Nanobody mutations on a helical face of a Cytophaga DUF721 protein

The target is a DUF721 domain-containing protein from Cytophaga, and the binder is a nanobody.

Target sequence: MYNKPERDFKRKKDSLSIGDAIENWMDQLRVRGKYKETYIIQNWEKIMGTPIAKRTTNLYIRNKKLYIHLSSAPLKHELNQSKHKVVELLNKASGDKVLEDVIFL
Starting binder sequence: QVQLVESGGGLVQPGGSLRLSCVDSRSFSKFYHANWYRQAPGKERELVAALSPFGIAYYADSVKGRFTISRDNAKNTVYLQMRDLKPEDTAVYYCNLWPVVGIGEGPWGQGTQVTVSS

Predicted starting complex, target first:
């Protein structure tokens, strides 16, 4: 029993794509910054790298600002000096201008 | 199908120095994290140095003060300068470049062997 016998006649597309159309529409409704905000939080380590992620103790977004709690004062100081680059990087990673600012705590 | 090549390894006496290089044929100019890992026989691969796109470097405690990670974006090359080498630094060293934009992990190369022996 293998590779399931191809749904040979699974109609492709057209009427069988009603679920695809709904998903596309839902994606459009979710493309507004809220969906992209979730992407940033869910992919924090990929975007910022393991060393920073391991020193991040809390992370949340409110009013288009990302609040980042760090367990390292030297790291917080260095990242504050690069706030503009961090905002730029996070927005680029999400594919949209989602954040207006980052706050290191 | 990626062409990431580490070089610069070799046999060196304790206290010696080596400079490892990492070149990625993809030549991407996007933001990326540069990482150096090493794996000694019988041990798990461990991160020894990382360099963020912001210029912030991280070093494992075992190499802090002795190793320096850097990059030359004009040459698409990442370096690991190793000084004051010790027998416990013997391992295969791997470079891993991880682009921030897009999905997917950076590739692994074949690594370069560093052997520190008297």
């Amino acid at each position: 029993m293998y590779n399931k016998p191809e749904r040979d006649f699974k109609r492709k597309k057209d009427s069988l794509s009603i679920g695809d159309a709904i998903e596309n529409w839902m994606d459009q409704l979710r493309v507004r910054g809220k969906y992209k905000e979730t992407y940033i939080i869910q992919n924090w380590e990929k975007i910022m790298g393991t060393p920073i992620a391991k020193r991040t103790t809390n992370l949340y977004i409110r009013n288009k600002k990302l609040y980042i709690h760090l367990s390292s004062a030297p790291l917080k100081h260095e990242l504050n000096q690069s706030k503009h680059k961090v905002v730029e990087l996070l927005n680029k990673a999400s594919g949209d201008k989602v954040l207006e600012d980052v706050i290191f705590l | 199908q990626v062409q990431l090549v580490e070089s610069g390894g070799g046999l060196v006496q304790p206290g010696g120095s080596l400079r490892l290089s990492c070149v990625d044929s993809r030549s991407f100019s996007k933001f990326y994290h540069a990482n150096w890992y090493r794996q000694a026989p019988g041990k798990e691969r461990e991160l020894v140095a990382a360099l963020s796109p912001f210029g912030i470097a991280y070093y494992a405690d075992s190499v802090k003060g002795r190793f320096t990670i850097s990059r030359d974006n004009a040459k698409n090359t990442v370096y690991l300068q190793m000084r004051d080498l010790k027998p416990e630094d013997t391992a295969v060293y791997y470079c891993n470049l991880w682009p921030v934009v897009g999905i997917g992990e950076g590739p692994w190369g074949q690594g370069t062997q560093v052997t520190v022996s008297s």

What does the binder face? Mostly helices, with Gly49 in a loop between them. The target offers greasy side chains (Ile47, Met48, Pro51, Ile52, Leu75, Leu79, Val86, Leu89) beside charged ones: Lys46, Lys54, Arg55, Lys85 and Lys92 are positive, Glu78 and Glu88 negative. The binder reaches them with three loops, around residues 31 to 33, 50 to 58 and 98 to 106, counted straight along the chain. Structures and outcomes alike are computed by a structural model; they are plausible, but nobody has tested them at the bench. Each design below is compared with the baseline, meaning the best design so far, which at first is the starting binder.

1. Begin with the second loop. The binder's Ala50 touches Pro51 of the target, and Ile56 sits among Leu75, Glu78 and Leu79. In the third loop, Val101 rests on Lys92. Is a variant with Ala50 to Met, Ile56 to Glu and Val101 to Asp predicted to outperform the baseline at binding? No, it is predicted to underperform by a wide margin, and the baseline stands. The model offers no reliable placement for the new side chains. One likely factor is that Glu56 brings a negative charge to a greasy spot that already holds Glu78.

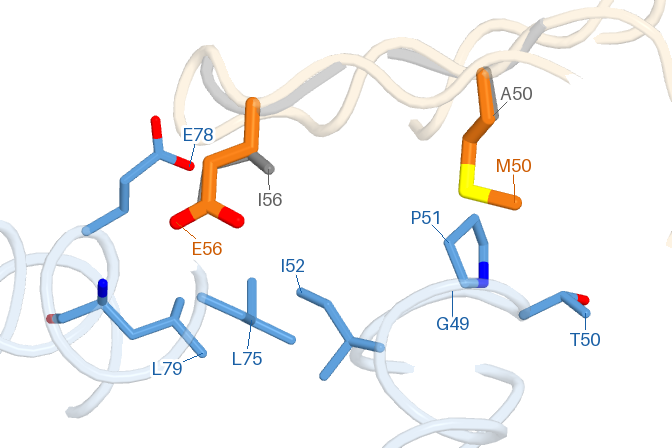
The mutations Ile56 to Glu and Ala50 to Met, old side chains gray and new ones orange, laid onto the earlier design's pose beside the target's Pro51, Leu75, Glu78 and Leu79 in blue. These views use one predicted model apiece and draw its polar contacts as dashes; only those that persist from model to model count as bonds in the text.

2. Now take Phe54, which reaches Met48, Ile52, Lys85, Val86 and Leu89, the widest set of contacts in the starting binder. Phe31 touches Leu89, Ile56 keeps its place by Leu75, and Trp98 lies on Lys46. With Phe31 to Arg, Phe54 to Glu, Ile56 to Met and Trp98 to Tyr, is the variant predicted to bind the target less well than the baseline? Yes, much weaker binding is predicted, so the baseline is kept. The new contacts cannot be read with any confidence. Perhaps a charged Glu54 is a poor exchange for an aromatic ring among Ile52, Val86 and Leu89.

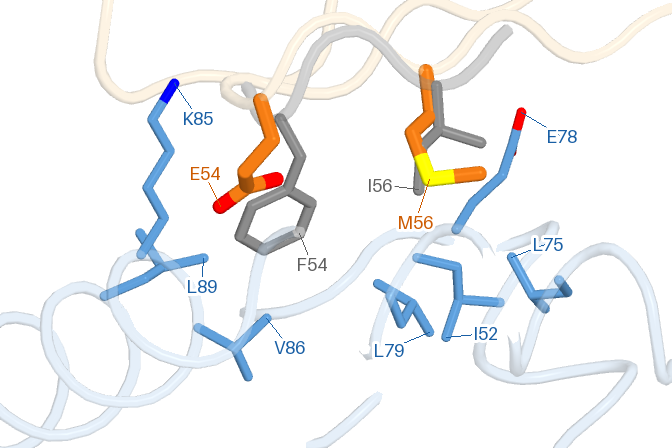
The mutations Phe54 to Glu and Ile56 to Met, laid onto the earlier design's pose, with the target's Ile52, Lys85, Val86 and Leu89.

3. His33, in the first loop, uses its side chain to hydrogen-bond the backbone of Ile47, and also touches Met48 and Gly49. Val100 meets Ile47 and Leu89, Phe31 meets Leu89, and Trp98 meets Lys46. Would a variant with Phe31 to Pro, His33 to Tyr, Trp98 to Tyr and Val100 to Met be a stronger or a weaker candidate? Much weaker, by the model's estimate; the baseline is unchanged. Where the four new side chains settle is unclear. Tyr33 is bulkier than His, which may crowd the site, though the mutations cannot be told apart.

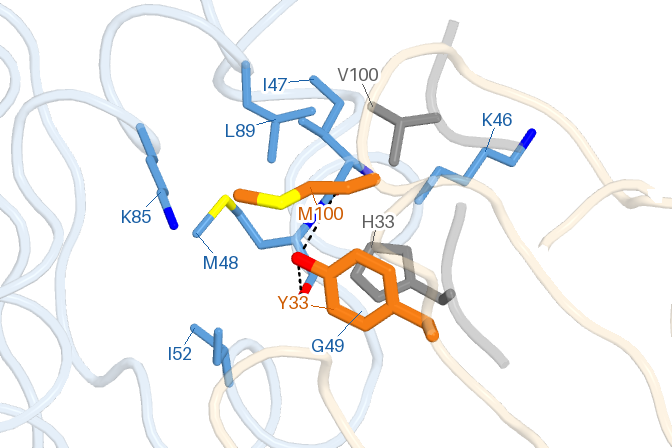
The mutations His33 to Tyr and Val100 to Met, near the target's Ile47, Met48, Gly49 and Leu89.

4. What if one greasy side chain simply replaces another? Ile56 to Leu, Val100 to Ile and Val101 to Ile all do this, at positions touching Leu75, Glu78 and Leu79, then Ile47 and Leu89, then Lys92. Gly102 to Val joins them, where the glycine only grazes Tyr39. Is this variant predicted to outperform the baseline? No, it is expected to underperform, plainly though not drastically, and it is set aside. Its contacts are too uncertain to explain why. Val102 is bulkier and less flexible than glycine, which may matter.

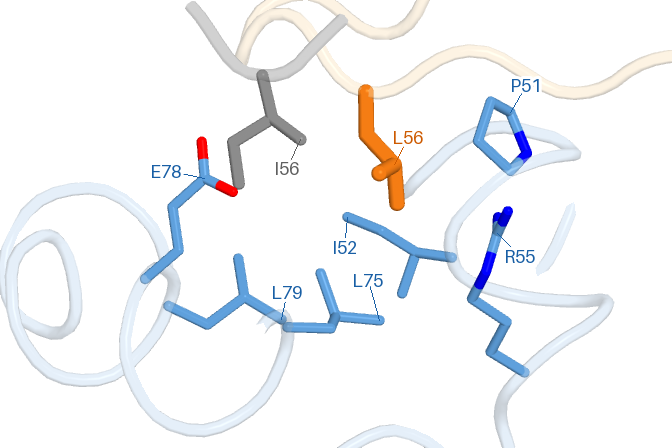
The mutation Ile56 to Leu, with the target's Ile52, Leu75, Glu78 and Leu79.

5. Pro53 touches Leu89, and Phe54 has its broad greasy contact. Tyr58 lies against Pro51 and Arg55, while Ile103 makes only slight contact with Lys46. Are Pro53 to His, Phe54 to Trp, Tyr58 to Arg and Ile103 to Pro together predicted to weaken binding relative to the baseline? Yes, weaker binding is predicted, by a clear but not large step, and the baseline remains. No dependable set of new contacts emerges. Arg58 would put a positive charge near the target's Arg55, and like charges repel; that may contribute.

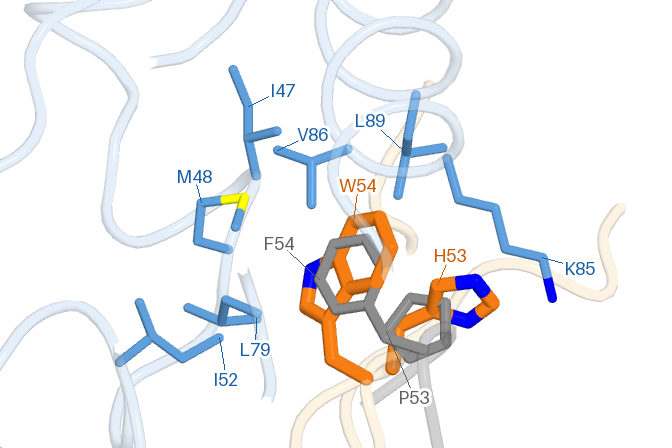
The mutations Phe54 to Trp and Pro53 to His, with the target's Met48, Ile52, Val86 and Leu89.

6. Return to His33 and its hydrogen bond to the target's backbone at Ile47. Suppose His33 becomes Val, Ala50 (on Pro51) becomes Tyr, and Trp98 (on Lys46) becomes Asp. Is this a stronger or a weaker candidate for binding? Far weaker, the model suggests, and the baseline holds. The position of the altered residues is not resolved. Val has no polar group in its side chain, so it cannot replace the hydrogen bond of His33, a probable part of the predicted loss.

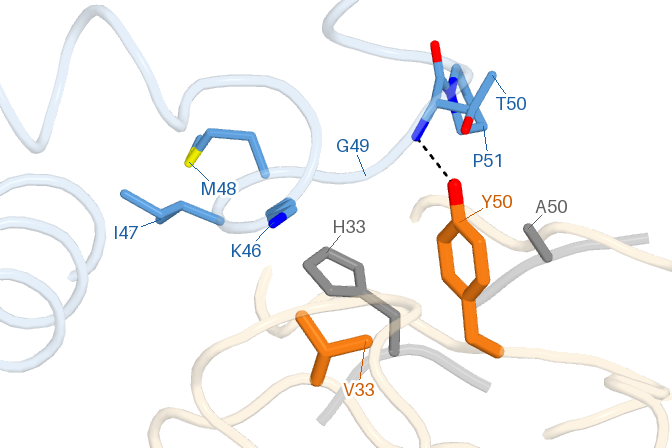
The mutations His33 to Val and Ala50 to Tyr, with the target's Ile47, Met48, Gly49 and Pro51.

7. Next come Ile56 to Pro, Tyr58 to Ser and Ile103 to Met. The old residues touch Leu75, Glu78 and Leu79; Pro51 and Arg55; and, only lightly, Lys46. Is the variant predicted to outperform the baseline? No, it is predicted to fall clearly short, and it is not carried forward. The model is unsure how the new side chains meet the target. Ser58 is much smaller than Tyr and may leave contact surface unused, but three mutations arrive together and none can be singled out.

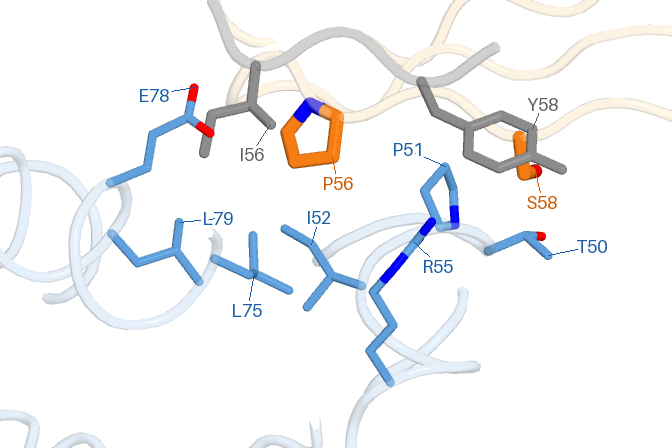
The mutations Ile56 to Pro and Tyr58 to Ser, with the target's Pro51, Arg55, Leu75 and Glu78.

8. Met103 appears again, in new company: Phe54 to Leu and Tyr58 to Asp. As before, Phe54 touches Met48, Ile52, Lys85, Val86 and Leu89, Tyr58 touches Pro51 and Arg55, and Ile103 grazes Lys46. Is weaker binding than the baseline's predicted? No; much better binding is predicted, and this design becomes the new baseline. Leu54 keeps all of Phe54's contacts but Ile52. Met103 touches Asn43 and Lys46, and Ile56 adds Pro51 and Ile52. His33 now hydrogen-bonds the backbone of Lys46 instead of Ile47, and leaves Met48 and Gly49. Asp58 stays on Pro51 and forms salt bridges with Lys54 and Arg55; that pairing of opposite charges is a likely help, though the credit is shared.

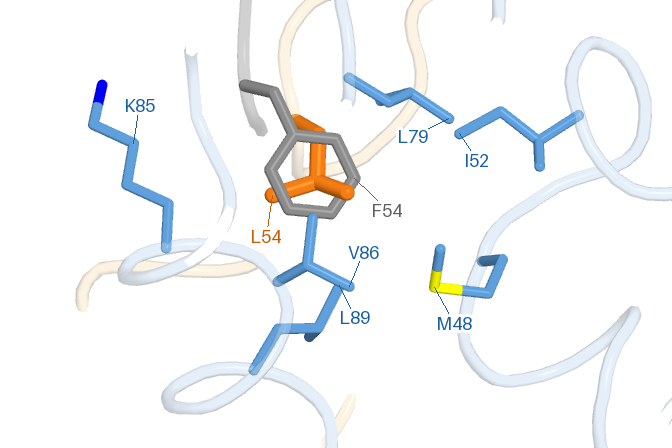
The mutation Phe54 to Leu, with the target's Met48, Lys85, Val86 and Leu89.

9. In the new baseline, Leu54 touches Met48, Lys85, Val86 and Leu89, and Phe31 touches Glu88, Leu89 and Lys92. Ala50 grazes Pro51, and Ser52 grazes Met48 and Ile52. Would Phe31 to His, Ala50 to Ile, Ser52 to Gly and Leu54 to Arg make a stronger or a weaker candidate? Much weaker, it seems from the prediction, so the baseline stays. The new interactions are left undefined. Arg54 would carry a positive charge toward Lys85, where repulsion is a reasonable suspicion.

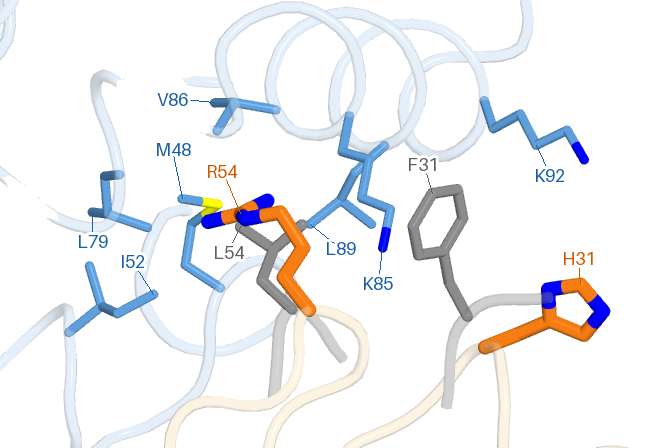
The mutations Leu54 to Arg and Phe31 to His, laid onto the earlier design's pose, with the target's Met48, Lys85, Leu89 and Lys92.

10. How much rests on Asp58, which touches Pro51 and forms salt bridges to Lys54 and Arg55? Consider Asp58 to Val, together with Ile56 to Val, from a residue touching Pro51, Ile52, Leu75, Glu78 and Leu79, and Met103 to Gln, from one touching Asn43 and Lys46. Is the variant predicted to outperform the baseline? No, it is predicted to underperform badly, and the baseline is retained. Val58 still touches Pro51, Val56 keeps only Ile52 and Leu75, and Gln103 finds no lasting contact. Val58 has no charge to offer Lys54 and Arg55, which probably costs something.

11. Four mutations now fall in the second loop: Ser52 to Lys, Leu54 to Tyr, Ile56 to Ser and Asp58 to Asn. They replace a light touch on Met48 and Ile52, the greasy contact around Leu89, the one around Leu75, and the salt bridges. Is weaker binding than the baseline's predicted? Yes, far weaker binding is predicted, and nothing is carried forward. The model gives no firm picture of the altered loop. Asn58 resembles Asp in size but lacks its charge, a plausible share of the predicted loss.

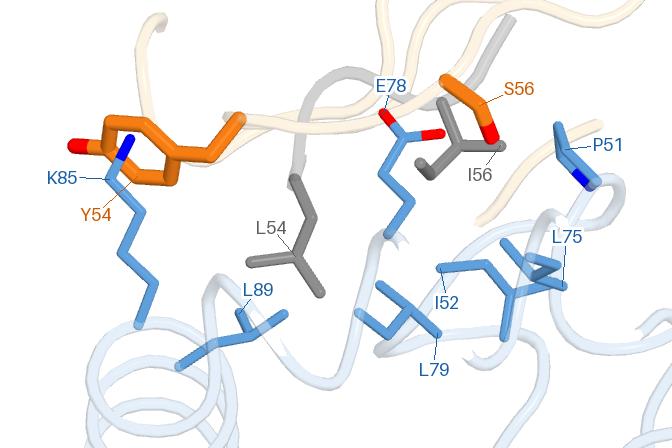
The mutations Leu54 to Tyr and Ile56 to Ser, laid onto the earlier design's pose, with the target's Ile52, Leu75, Lys85 and Leu89.

12. Consider His33 once more, whose side chain now hydrogen-bonds the backbone of Lys46. Change His33 to Asn, with Trp98 to Phe, Val101 to Glu and Gly106 to Ala. Trp98 and Gly106 have no steady contact here, and Val101 only brushes Lys92. Is the variant a stronger or a weaker candidate? Stronger, by prediction and by a clear step, so it becomes the baseline. The side chain of Asn33 hydrogen-bonds the backbone of Lys46, Ile47 and Gly49. Glu101 settles on Lys92, Phe98 grazes Lys46, and Ala106 touches nothing steadily. Ala50 and Ser52 gain Pro51, and Pro53 gains Met48, while Leu54 loses Val86 and Ile56 loses Leu79. Asn33's polar side chain suits exposed backbone, a likely contribution among four mutations.

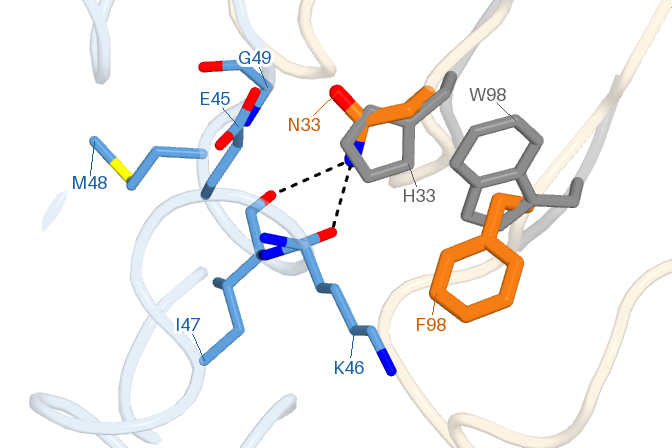
The mutations His33 to Asn and Trp98 to Phe, with the target's Lys46, Ile47, Met48 and Gly49.

13. From this baseline, change Ser52 (on Pro51) to Asn, Pro53 (on Met48 and Leu89) to Val, Leu54 (on Lys85 and Leu89) to Ala, and Phe98 (grazing Lys46) to Ile. Is the variant predicted to outperform the baseline? No, a large shortfall is predicted, and the baseline stays. The replacements cannot be placed with certainty. Ala54 is much smaller than Leu and has less greasy surface to offer, which may be part of the answer.

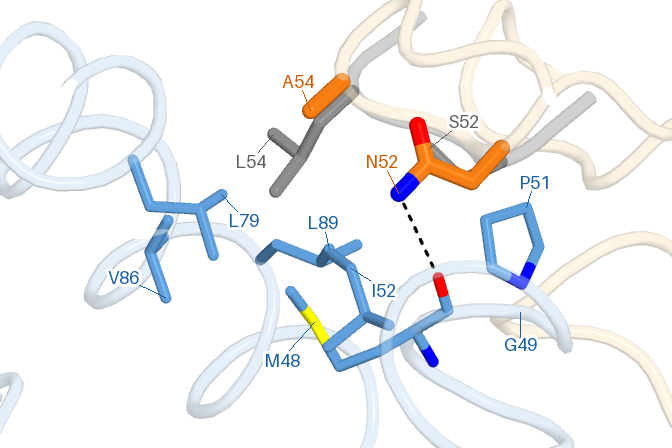
The mutations Ser52 to Asn and Leu54 to Ala, with the target's Met48, Pro51, Ile52 and Leu89.

14. What if Ile56 is trimmed slightly? It touches Pro51, Ile52, Leu75 and Glu78. Take Ile56 to Val, with Phe28 to Ile, where there is no steady contact, and Ala57 to Thr, where there is a faint one with Pro51. Is weaker binding than the baseline's predicted? No, comparable binding is predicted, and the baseline is kept. Val56 holds Pro51, Ile52 and Leu75 but gives up Glu78; the other two positions behave as before. Val is only slightly smaller than Ile and just as greasy, which probably explains the tolerance.

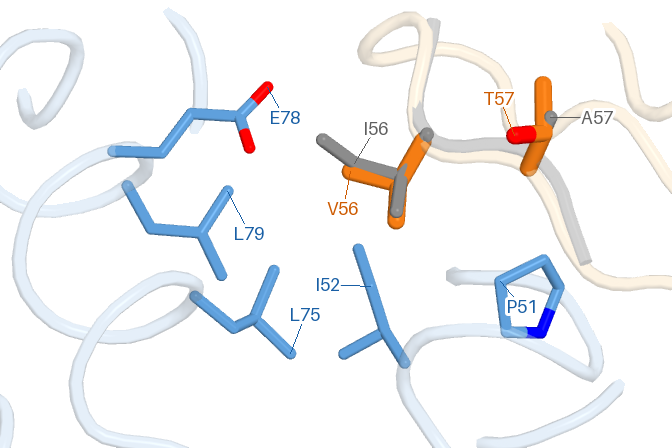
The mutations Ile56 to Val and Ala57 to Thr, with the target's Pro51, Ile52, Leu75 and Glu78.

15. Now Asn33, with its three backbone partners, becomes Val. Ile56, in its contacts from Pro51 to Glu78, becomes Tyr, Glu101 (on Lys92) becomes Asp, and Met103 (on Lys46 and Ile47) becomes Leu. Is this a stronger or a weaker candidate? Far weaker, the model expects, and the baseline stays in place. Val33 touches only Gly49, and Tyr56 meets Pro51, Arg55 and Leu75. Asp101 still reaches Lys92, Leu103 has no steady contact, and Ser52 trades Pro51 for Ile52. The hydrogen bonds that Val33 cannot make are a likely part of the predicted loss.

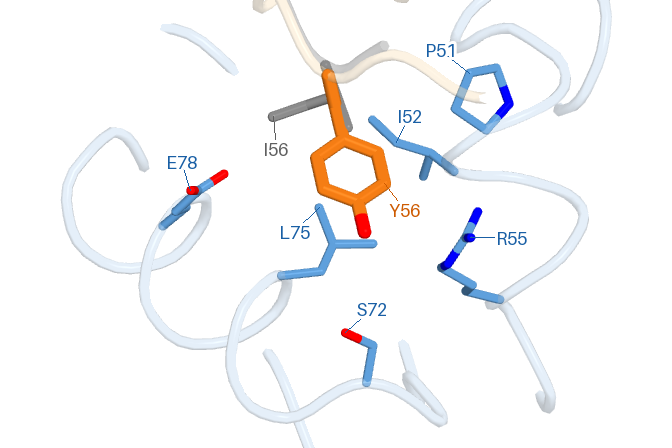
The mutation Ile56 to Tyr, with the target's Pro51, Arg55, Leu75 and Glu78.

16. Is the aromatic ring of Phe31, on Glu88, Leu89 and Lys92, necessary? Replace it with Thr, alongside Ile56 to Val, again at the contact with Pro51, Ile52, Leu75 and Glu78, and Ala57 to Thr, where alanine grazes Pro51. Is the variant predicted to outperform the baseline? No, the two are predicted to perform alike, and the baseline stays. Thr31 hydrogen-bonds Lys92, and Val56 again loses only Glu78, while Thr57 still grazes Pro51. The salt bridge from the binder's Lys30 to Glu88 disappears, as does Pro53's contact with Met48. Perhaps Thr31's new polar contact offsets some of that.

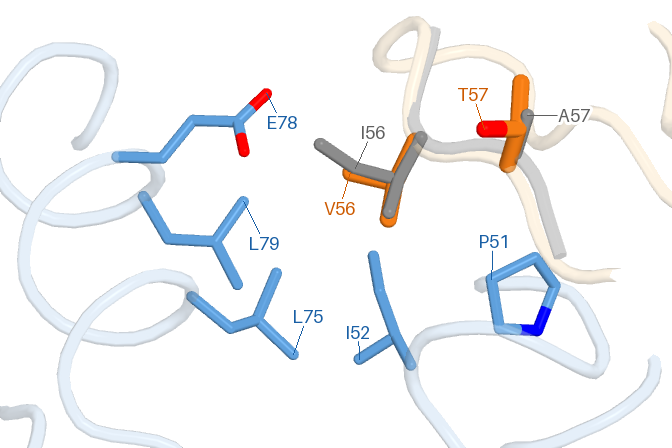
The mutations Ile56 to Val and Ala57 to Thr, with the target's Pro51, Ile52, Leu75 and Glu78.

17. Ser52 lies on Pro51, Pro53 on Met48 and Leu89, and Ile56 on the same four residues as before. With Ser52 to Ala, Pro53 to Val and Ile56 to Val, is the variant predicted to bind less well than the baseline? No, comparable binding is predicted, with no change of baseline. Ala52 still touches Pro51, Val53 keeps Leu89 alone, and Val56 keeps all but Glu78. Asn33 adds Gly49, yet Lys30 loses its salt bridge with Glu88, and Phe31 loses Glu88 and Leu89. Since Ala52 holds the same contact, the hydroxyl of Ser seems dispensable.

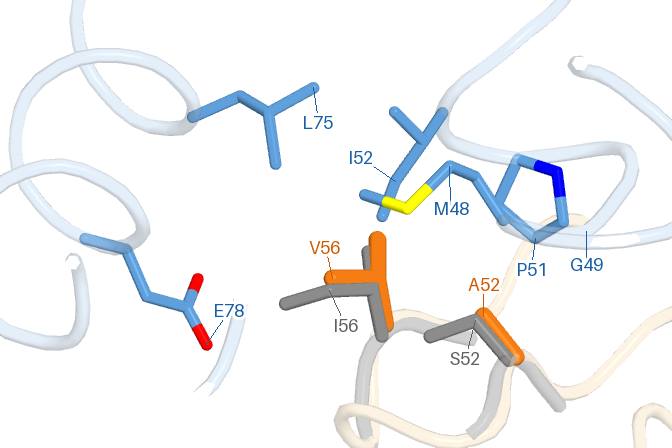
The mutations Ile56 to Val and Ser52 to Ala, with the target's Gly49, Pro51, Ile52 and Leu75.

18. Keep Ile56 this time, and combine Ser52 to Ala (on Pro51) and Pro53 to Val (on Met48 and Leu89) with Ala57 to Thr, where the old alanine grazes Pro51. Is the variant a stronger or a weaker candidate than the baseline? Neither; it is predicted to be equivalent, and the baseline remains. Ala52 holds Pro51, Val53 holds Leu89 but not Met48, and Thr57 still grazes Pro51. Asn33 gains Gly49, Asn35 a hydrogen bond to Thr50, and Ile56 gains Leu79. Against that, the Lys30 salt bridge goes, and Phe31 again leaves Glu88 and Leu89. Gains and losses may simply balance.

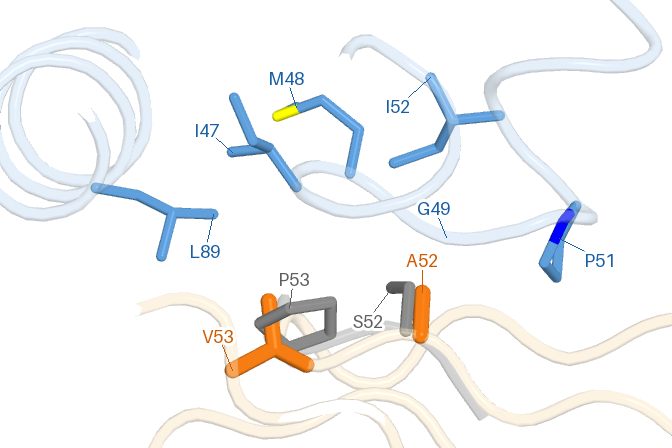
The mutations Ser52 to Ala and Pro53 to Val, with the target's Met48, Gly49, Pro51 and Leu89.

19. Phe31, on Glu88, Leu89 and Lys92, becomes Asn; Ala50, on Pro51, becomes Asp; and Leu54, on Lys85 and Leu89, becomes Trp. Is the variant predicted to outperform the baseline? No, it is predicted to underperform heavily, and it is not adopted. Its new contacts remain unknown. Asp50 would set a charge where a small, greasy alanine met proline, which may be unfavorable, but Trp54 is also a large change.

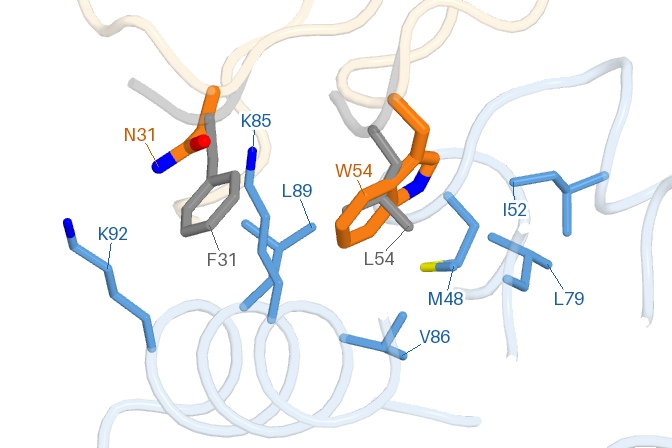
The mutations Leu54 to Trp and Phe31 to Asn, with the target's Lys85, Val86, Leu89 and Lys92.

Which design leads, then? The one carrying Asn33, Leu54, Asp58, Phe98, Glu101, Met103 and Ala106. It is predicted to bind far better than the starting binder, though the model's confidence in its interface is only moderate.

Final binder sequence: QVQLVESGGGLVQPGGSLRLSCVDSRSFSKFYNANWYRQAPGKERELVAALSPLGIADYADSVKGRFTISRDNAKNTVYLQMRDLKPEDTAVYYCNLFPVEGMGEAPWGQGTQVTVSS

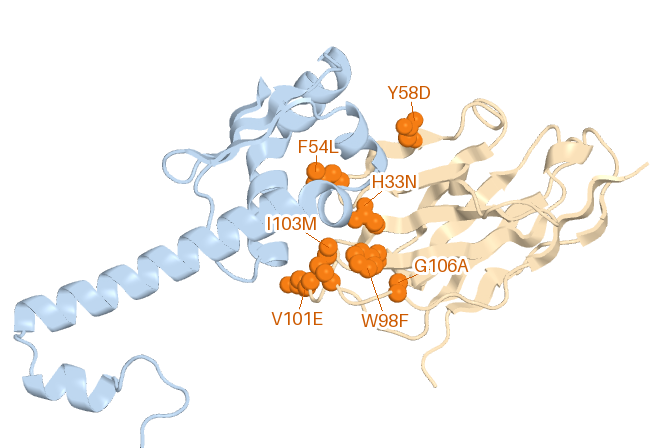
The whole final complex, target in pale blue and binder in pale orange, with the side chains that differ from the start shown as orange spheres.

What does this target want from a binder? The predictions favor a greasy second loop. At 54, Leu beside Lys85 and Leu89 serves best; designs with Glu, Arg, Tyr, Trp or Ala there are all predicted to fall behind, though always with other mutations present. At 56, Ile among Pro51, Ile52 and Leu75 can shrink to Val with little predicted cost when Asp58 and Met103 stay, whereas designs with Glu, Ser or Tyr there do poorly in the predictions. Ala50 is best left alone, since every design that changes it is predicted to lose ground.

Charge matters at 58, where Asp pairs with Lys54 and Arg55; the designs with Arg, Ser, Val or Asn there are all predicted to do worse than their baselines. At 33, the predictions favor a compact side chain that can hydrogen-bond the target's backbone around Lys46 to Gly49. Asn looks best, while both designs with Val, and the one with Tyr, are predicted to fall far behind. At 101, Glu accompanies a predicted gain beside Lys92, but the designs with Asp do badly in mixed company, so that lesson is tentative. Met103 helps cover Lys46 and Ile47 in the best design, yet it also appears in a design predicted to lose, so it is no guarantee.

Other positions are more forgiving. Ser52 can become Ala, Pro53 can become Val, and Phe31 can become Thr in designs predicted to match the best. What the predictions advise against, then, is charge or excess bulk in the greasy part of the second loop, the loss of Asp58's charge, and a side chain at 33 that cannot hydrogen-bond.